# Fitting a nanobody to a viral HNH domain protein

The target was an HNH domain-containing protein from an unclassified member of the Caudoviricetes, the tailed phages. The sequence used may represent only one domain.

Target sequence: MGKKRRHTRVPPKPKSYSRALPGQCRFCAKPIFKNGFIHKRAQWHPMCALTWTIMNSPKDARRFVFIRDHGICAHCNYDCSPQGPDHARQIVQKLMQGFEVRKLGNWQLDHIVPLFAAQGNPDMWKLPNMQTLCEKCHVKKSKQDNETYSEFLCS

The binder was a nanobody of 123 residues.

Starting sequence: QVQLQESGGGLVQAGGSLRLSCAASERIFDYVTVGWFRQAPGREREFLAQIMLIIDFPYYAESVKDRTTISRDNAKNTVYLEMNNLNADDTGIYFCAASDNYGGVTEEGYDYWGQGTQVTVSS

A model of the two together, with the target as the first chain:
């Protein structure tokens, strides 16, 4: 049984998302250059497009969190990877080459500052606010979040 | 095309170290991945290392990982390759490459290439 979630699952759109002129990035509003000239047909810097994808795609967020964390729980250091460290390194190699891997282990992608407390801050949807937690630590952390950030819950 | 420029090559003593720099005409952090390759005369380009810029995460070829470091400096808009304990087999042209996507361990994963910088390891 889950909590009701108002707009917390949708990252805020950047102002430039719909206002960017030709050759301006929809994410950062800065010009997109190719060979020293503004590239008027482009809509995104590649890094900005990836950043936006990670903010909006749980699958992509989980992929990059695994590449970074190798399935190791941030709180207790339990190895949540499917078959241990050697296998986790093989998975990371495949993911970094763009291959899909279905099984990344039994762990939760946790937002350090929970999204219900994000207050519209887009940084809360980015990788620095994401961590790997095992199920036990995730349950404990979720309870702590409800206490710590109680003012952002249904008041 | 995007201009990637390597620097820091030259003559190095065996057992010594090198530090190569890669800069881009555009911001290097606009790419997803930056990689380093090298090519000895008469051989194919060999993958050395890559860094995924969004997570600042390096990945190394097994043959060099114990003596190689790839890193970035956002303030200088630069990616670095350091390699220690050089030997004659490290002689070759070192290339910086960038990808709009994942990169990987083969040339096909990289969209943009520098001109290369020569590294020669002597006795």
């Amino acid at each position: 049984m889950g909590k009701k979630r108002r707009h917390t699952r949708v990252p805020p759109k950047p102002k430039s998302y719909s206002r960017a002129l030709p050759g301006q990035c929809r994410f950062c509003a800065k010009p997109i250059f190719k060979n020293g000239f503004i590239h008027k047909r482009a809509q995104w810097h590649p890094m900005c497009a990836l950043t936006w994808t990670i903010m909006n795609s749980p699958k992509d967020a989980r992929r990059f969190v695994f590449i970074r964390d190798h399935g190791i729980c941030a709180h207790c250091n339990y190895d949540c990877s499917p078959q241990g460290p050697d296998h986790a390194r093989q998975i990371v190699q495949k993911l970094m080459q763009g291959f899909e891997v279905r099984k990344l282990g039994n762990w939760q992608l946790d937002h350090i500052v929970p999204l219900f407390a994000a207050q519209g801050n887009p940084d809360m949807w980015k990788l620095p606010n994401m961590q790997t937690l095992c199920e036990k630590c995730h349950v404990k952390k979720s309870k702590q979040d409800n206490e710590t950030y109680s003012e952002f819950l249904c008041s | 095309q995007v201009q990637l420029q390597e620097s820091g090559g030259g003559l190095v003593q065996a057992g010594g170290s090198l530090r190569l720099s890669c800069a881009a005409s555009e911001r290097i952090f606009d790419y997803v991945t930056v990689g380093w390759f090298r090519q000895a005369p008469g051989r194919e380009r060999e993958f050395l290392a890559q860094i995924m810029l969004i997570i600042d995460f390096p990945y190394y070829a097994e043959s060099v990982k114990d003596r190689t470091t790839i890193s970035r400096d956002n303030a200088k808009n630069t990616v670095y390759l350091e390699m220690n304990n050089l030997n004659a087999d490290d002689t070759g042209i070192y290339f910086c490459a960038a990808s709009d996507n994942y990169g990987g361990v083969t040339e096909e994963g990289y969209d943009y290439w520098g001109q290369g910088t020569q590294v020669t390891v002597s006795s």

The site was a largely helical face of the target, spanning P46 to I54, R63 to R68 and V92 to Q97, bordered by loop residues such as K30, H45, H70 and L127. Numbering runs sequentially along each chain and follows no antibody scheme.

All structures and binding outcomes here were computed, not measured. Each step made one substitution in the incumbent, the best design up to that point, and was compared with it.

## CDR1 and the flanks of CDR2

Q50W, in CDR2, yielded a binder predicted to grip the target far less firmly than the starting design. The glutamine had only grazed target M96, whereas tryptophan packed against it, and binder I55 gained a contact with target R68. However, binder I54 and I55 both lost target F64, and binder F57 lost M96. The bulky ring probably made its own contact at its neighbors' expense.

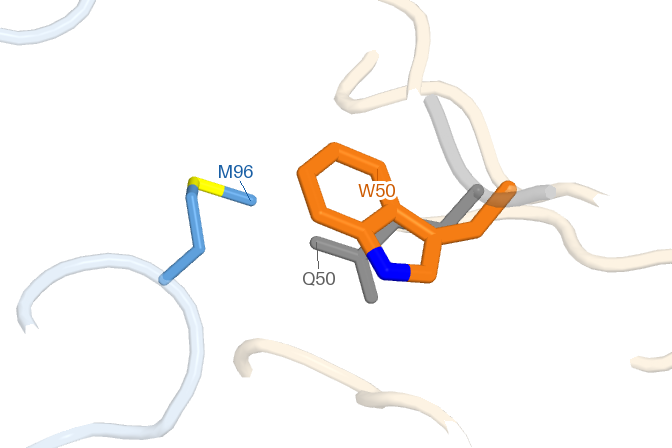
Q50W beside target M96, with the old side chain gray, the new one orange and target residues blue, as in all close-ups. Dashes in these pictures mark polar contacts in a single prediction; the text follows the consensus of the predictions, so the two can differ.

With Y31N, in CDR1, predicted engagement fell sharply. The tyrosine had made only glancing contact with target M47, yet the asparagine variant could not be placed reliably on the target. So small a contact does not explain the loss; the ring may have supported the loop's shape.

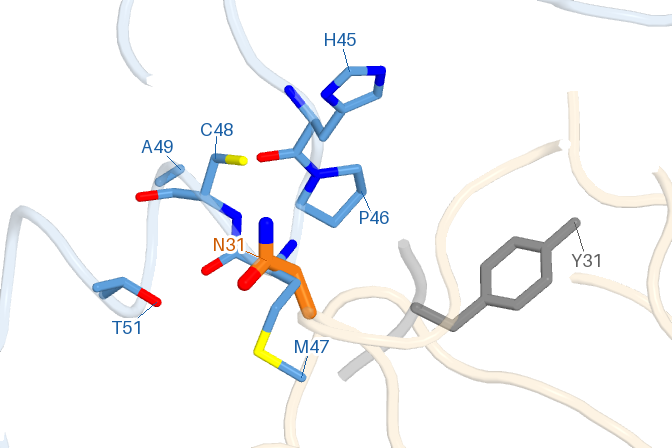
Y31N laid onto the earlier design's pose, near target H45, P46, M47 and T51.

F57Y, in CDR2, appeared to boost predicted binding. Tyrosine kept the phenylalanine's packing against target I67, H70, V92 and M96, and added a hydrogen bond to H70. A ring with a polar tip plausibly suited this spot, where hydrophobic side chains meet a histidine. The variant became the incumbent.

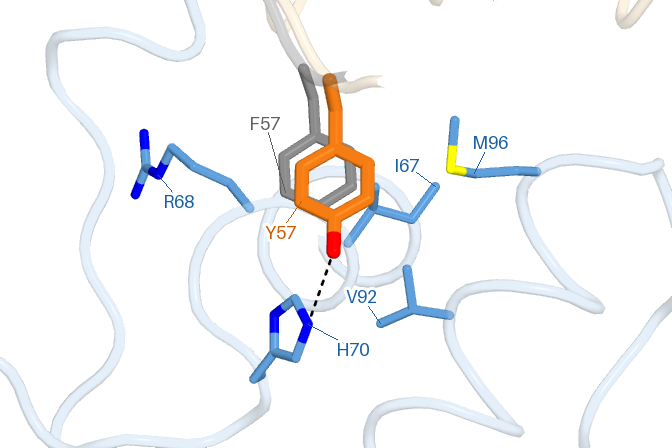
F57Y among target I67, H70, V92 and M96.

Following Y31F, the modelled complex was about as stable as the incumbent's, and the substitution was not kept. Phenylalanine brushed target M47 just as tyrosine had. Read alongside Y31N, this suggested that the ring mattered and its hydroxyl did not.

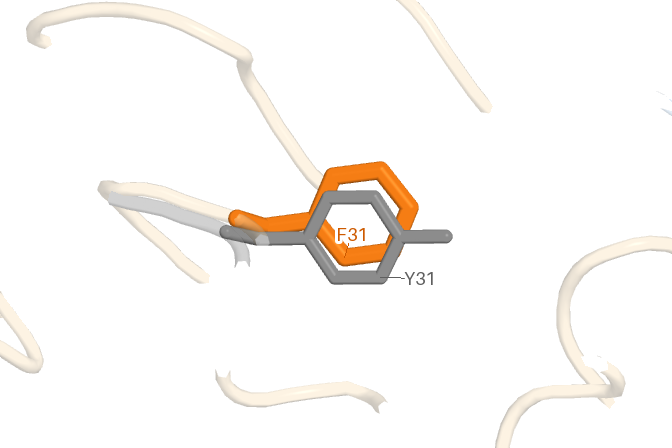
Y31F, with no target residue close enough to be drawn.

The predicted affinity with V32M, also in CDR1, trailed the incumbent's by a wide margin. Valine had packed against target P46 and L50, but with methionine no dependable binding pose emerged. The longer chain may not have fitted a space suited to a short, branched one.

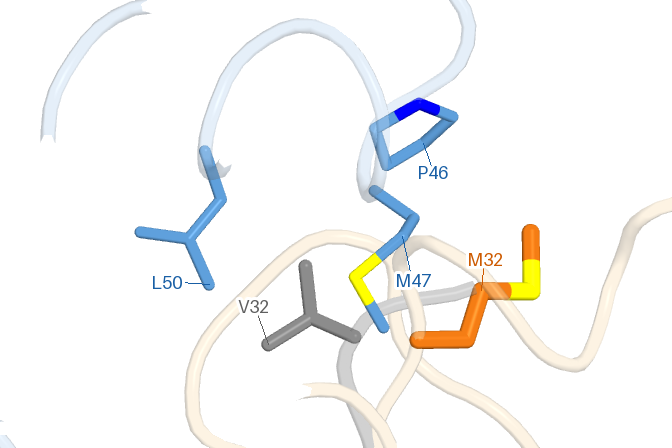
V32M laid onto the earlier design's pose, beside target P46, M47 and L50.

## The middle of CDR2

In a word, the prediction for I54V was worse, and greatly so. The binder's isoleucine had reached target M47, L50, T51, F64 and L127. Valine lost T51 and L127, although it picked up the target's own I54, and binder L53 now touched M47. Being one carbon shorter, it probably filled this hydrophobic pocket less well.

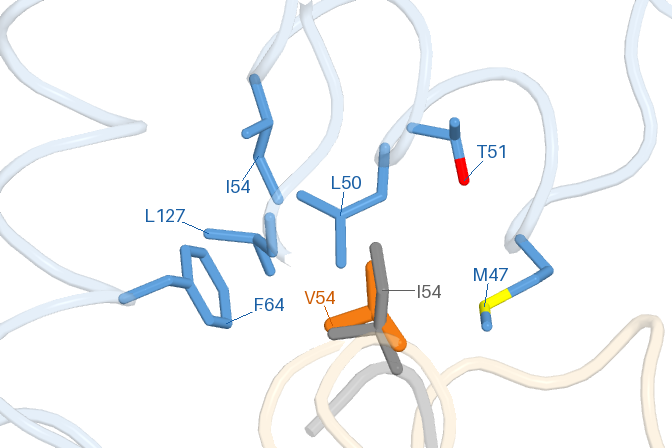
I54V among target M47, L50, T51, I54, F64 and L127.

I54Y gave a binder expected to hold the target less firmly, though the drop was smaller than with valine. Tyrosine retained target M47, L50, T51 and L127 and added target I54, but lost F64. The pocket seemed to select for shape as well as size, and isoleucine stayed.

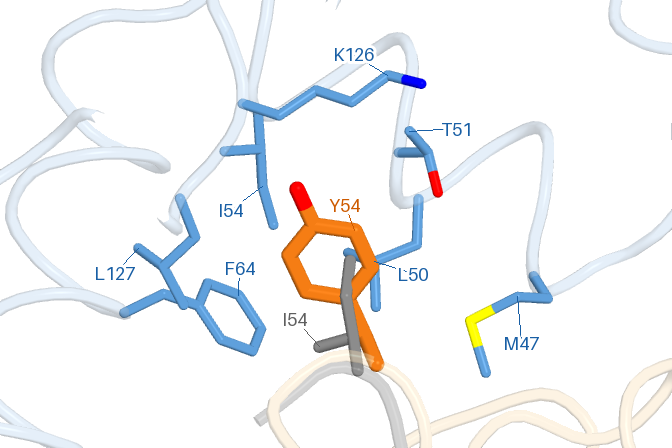
I54Y with target M47, L50, T51, I54, F64 and L127.

## CDR3 and the patch around target F64 and M96

V105A, in CDR3, reduced predicted engagement. Neither valine nor alanine made a lasting contact with the target, so the contacts offered no explanation. Valine may have helped hold the loop in position.

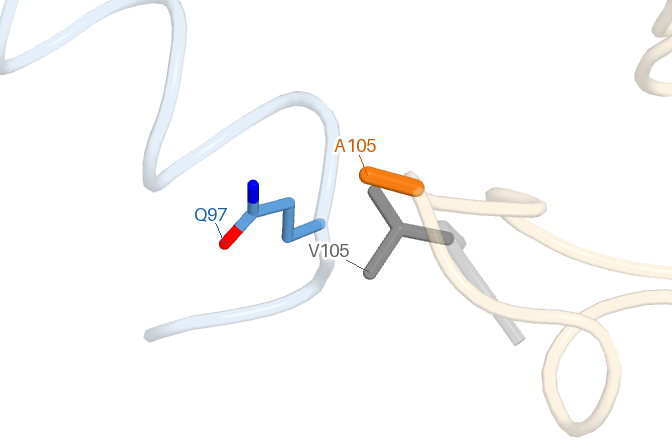
V105A near target Q97.

M52L, in CDR2, appeared to strengthen binding in the model. Leucine packed against target F64 and M96, as methionine had, while binder I54 lost target T51 and binder I55 lost F64. These contacts did not account for the gain, but the branched, less flexible leucine may have seated itself more snugly. This variant, carrying F57Y + M52L, became the incumbent.

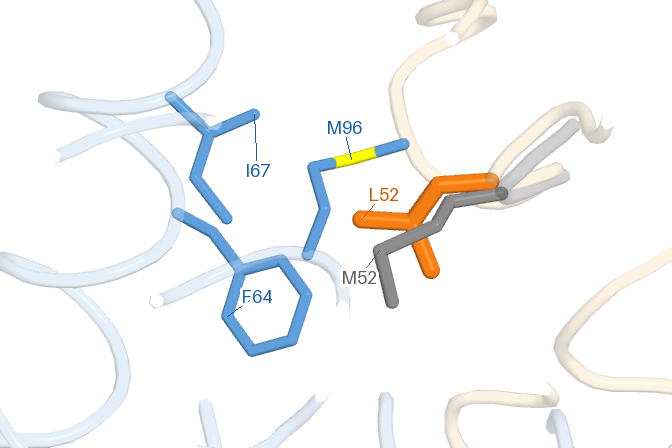
M52L beside target F64, I67 and M96.

After G104P, in CDR3, the complex was predicted to be less stable. Glycine had lightly touched target Q97, and proline made no consistent contact. Binder Y102 also lost Q97, and binder Y57 lost its hydrogen bond to target H70. Proline restricts the backbone, so it may have reshaped CDR3 and shifted the whole binder.

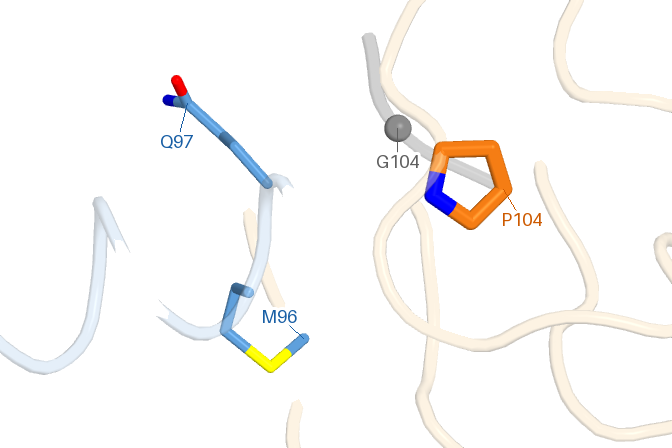
G104P near target M96 and Q97.

The computed affinity with Y102F, in the same loop, roughly equaled the incumbent's. Phenylalanine gave up the tyrosine's hydrogen bond and packing with target R63, but still lay against F64, M96, Q97 and G98. The ring therefore seemed to do most of the work. Tyrosine was retained.

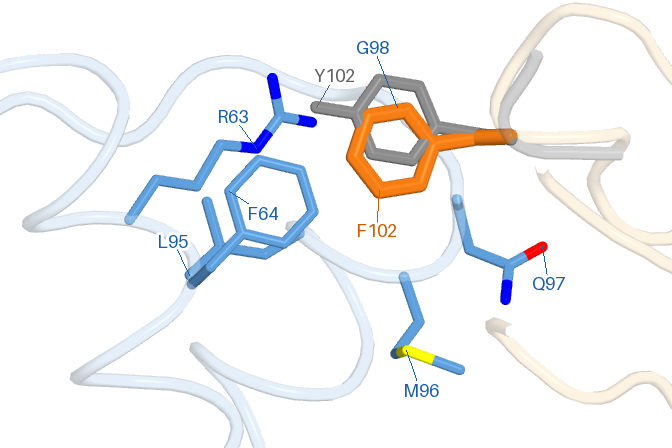
Y102F among target R63, F64, M96, Q97 and G98.

## The borders of the site

Y57H, in CDR2, was best summed up as neutral in the prediction, and was not adopted. Histidine packed only against target I67 and M96, losing V92 and both the packing and the hydrogen bond with H70. That bond was evidently not essential. Tyrosine and histidine may have shared an advantage over phenylalanine simply as more polar rings.

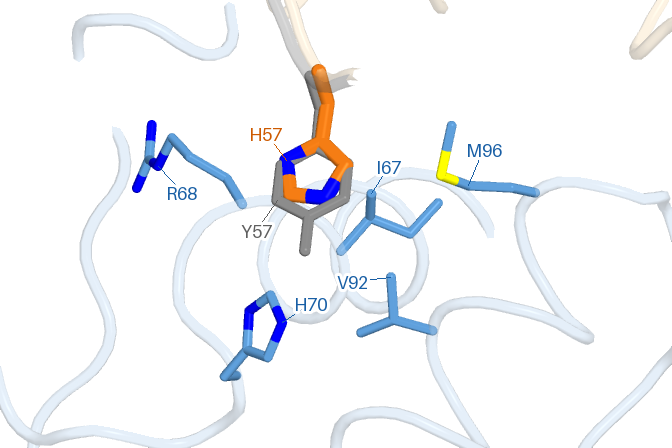
Y57H with target I67, H70, V92 and M96.

D30V, in CDR1, produced a binder modelled to grip about as firmly as the incumbent, so aspartate stayed. Both residues packed against target H45 and formed a backbone-to-backbone hydrogen bond with M47. Such a bond needs no particular side chain, which probably explained why the charge was dispensable.

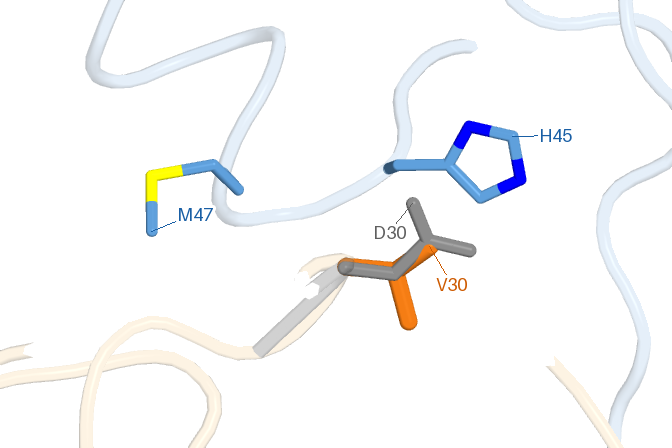
D30V beside target H45 and M47.

R27N, also in CDR1, left predicted engagement comparable to the incumbent's and was not carried forward. Arginine had placed a positive charge near target K30, while asparagine had no persistent contact. Any repulsion was probably weak, since long charged side chains can turn toward solvent.

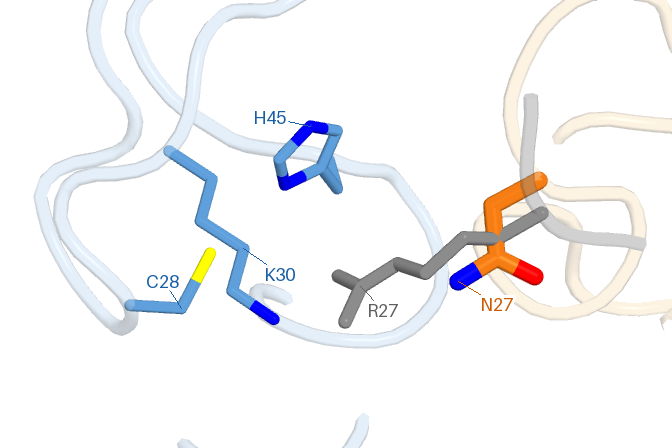
R27N near target C28, K30 and H45.

I55K, in CDR2, appeared to compromise predicted binding severely. Isoleucine had packed against target I67, but the lysine variant yielded no trustworthy pose. A positive charge was probably unwelcome against this hydrophobic residue, on a helix that also bears R63 and R68.

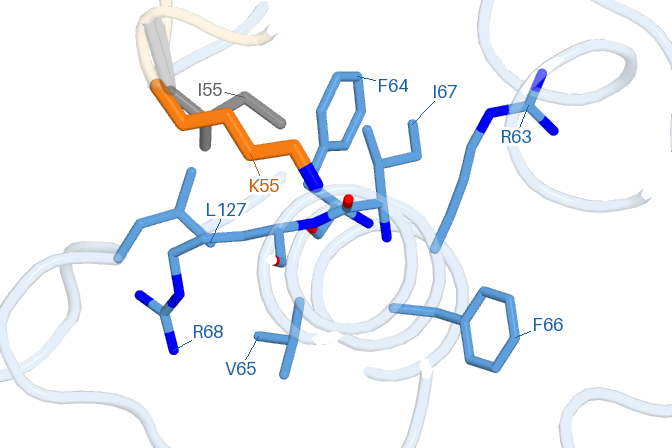
I55K laid onto the earlier design's pose, near target R63, F64, I67 and R68.

## What this target wants from a binder

The best design carried M52L + F57Y. It had a confidently modelled interface and was predicted to bind far better than the starting nanobody.

Final sequence: QVQLQESGGGLVQAGGSLRLSCAASERIFDYVTVGWFRQAPGREREFLAQILLIIDYPYYAESVKDRTTISRDNAKNTVYLEMNNLNADDTGIYFCAASDNYGGVTEEGYDYWGQGTQVTVSS

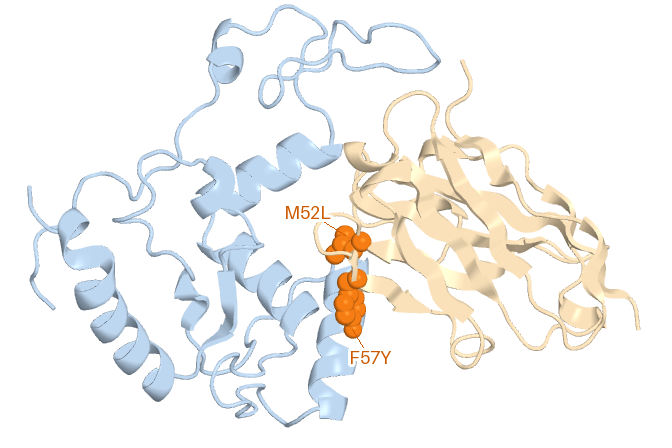
The whole final complex, with the target pale blue, the binder pale orange and the side chains that differ from the start as orange spheres.

The predictions favored a closely fitted hydrophobic core built on CDR2: leucine at binder position 52 against target F64 and M96, isoleucine at 54 among M47, L50, F64 and L127, and isoleucine at 55 against I67. Around it, they favored compact valine at 32 on target P46 and L50, a polar ring at 57 on I67 and M96, and an aromatic ring at 102 on F64, M96 and Q97.

Binder residues with little direct contact also counted, with the predictions preferring a ring at 31, glycine at 104 and valine at 105. Positions 27 and 30 tolerated losing their charges. The changes to avoid, by these predictions, were extra bulk at 32 or 50, a smaller or aromatic residue at 54, a positive charge at 55, asparagine at 31 and proline at 104.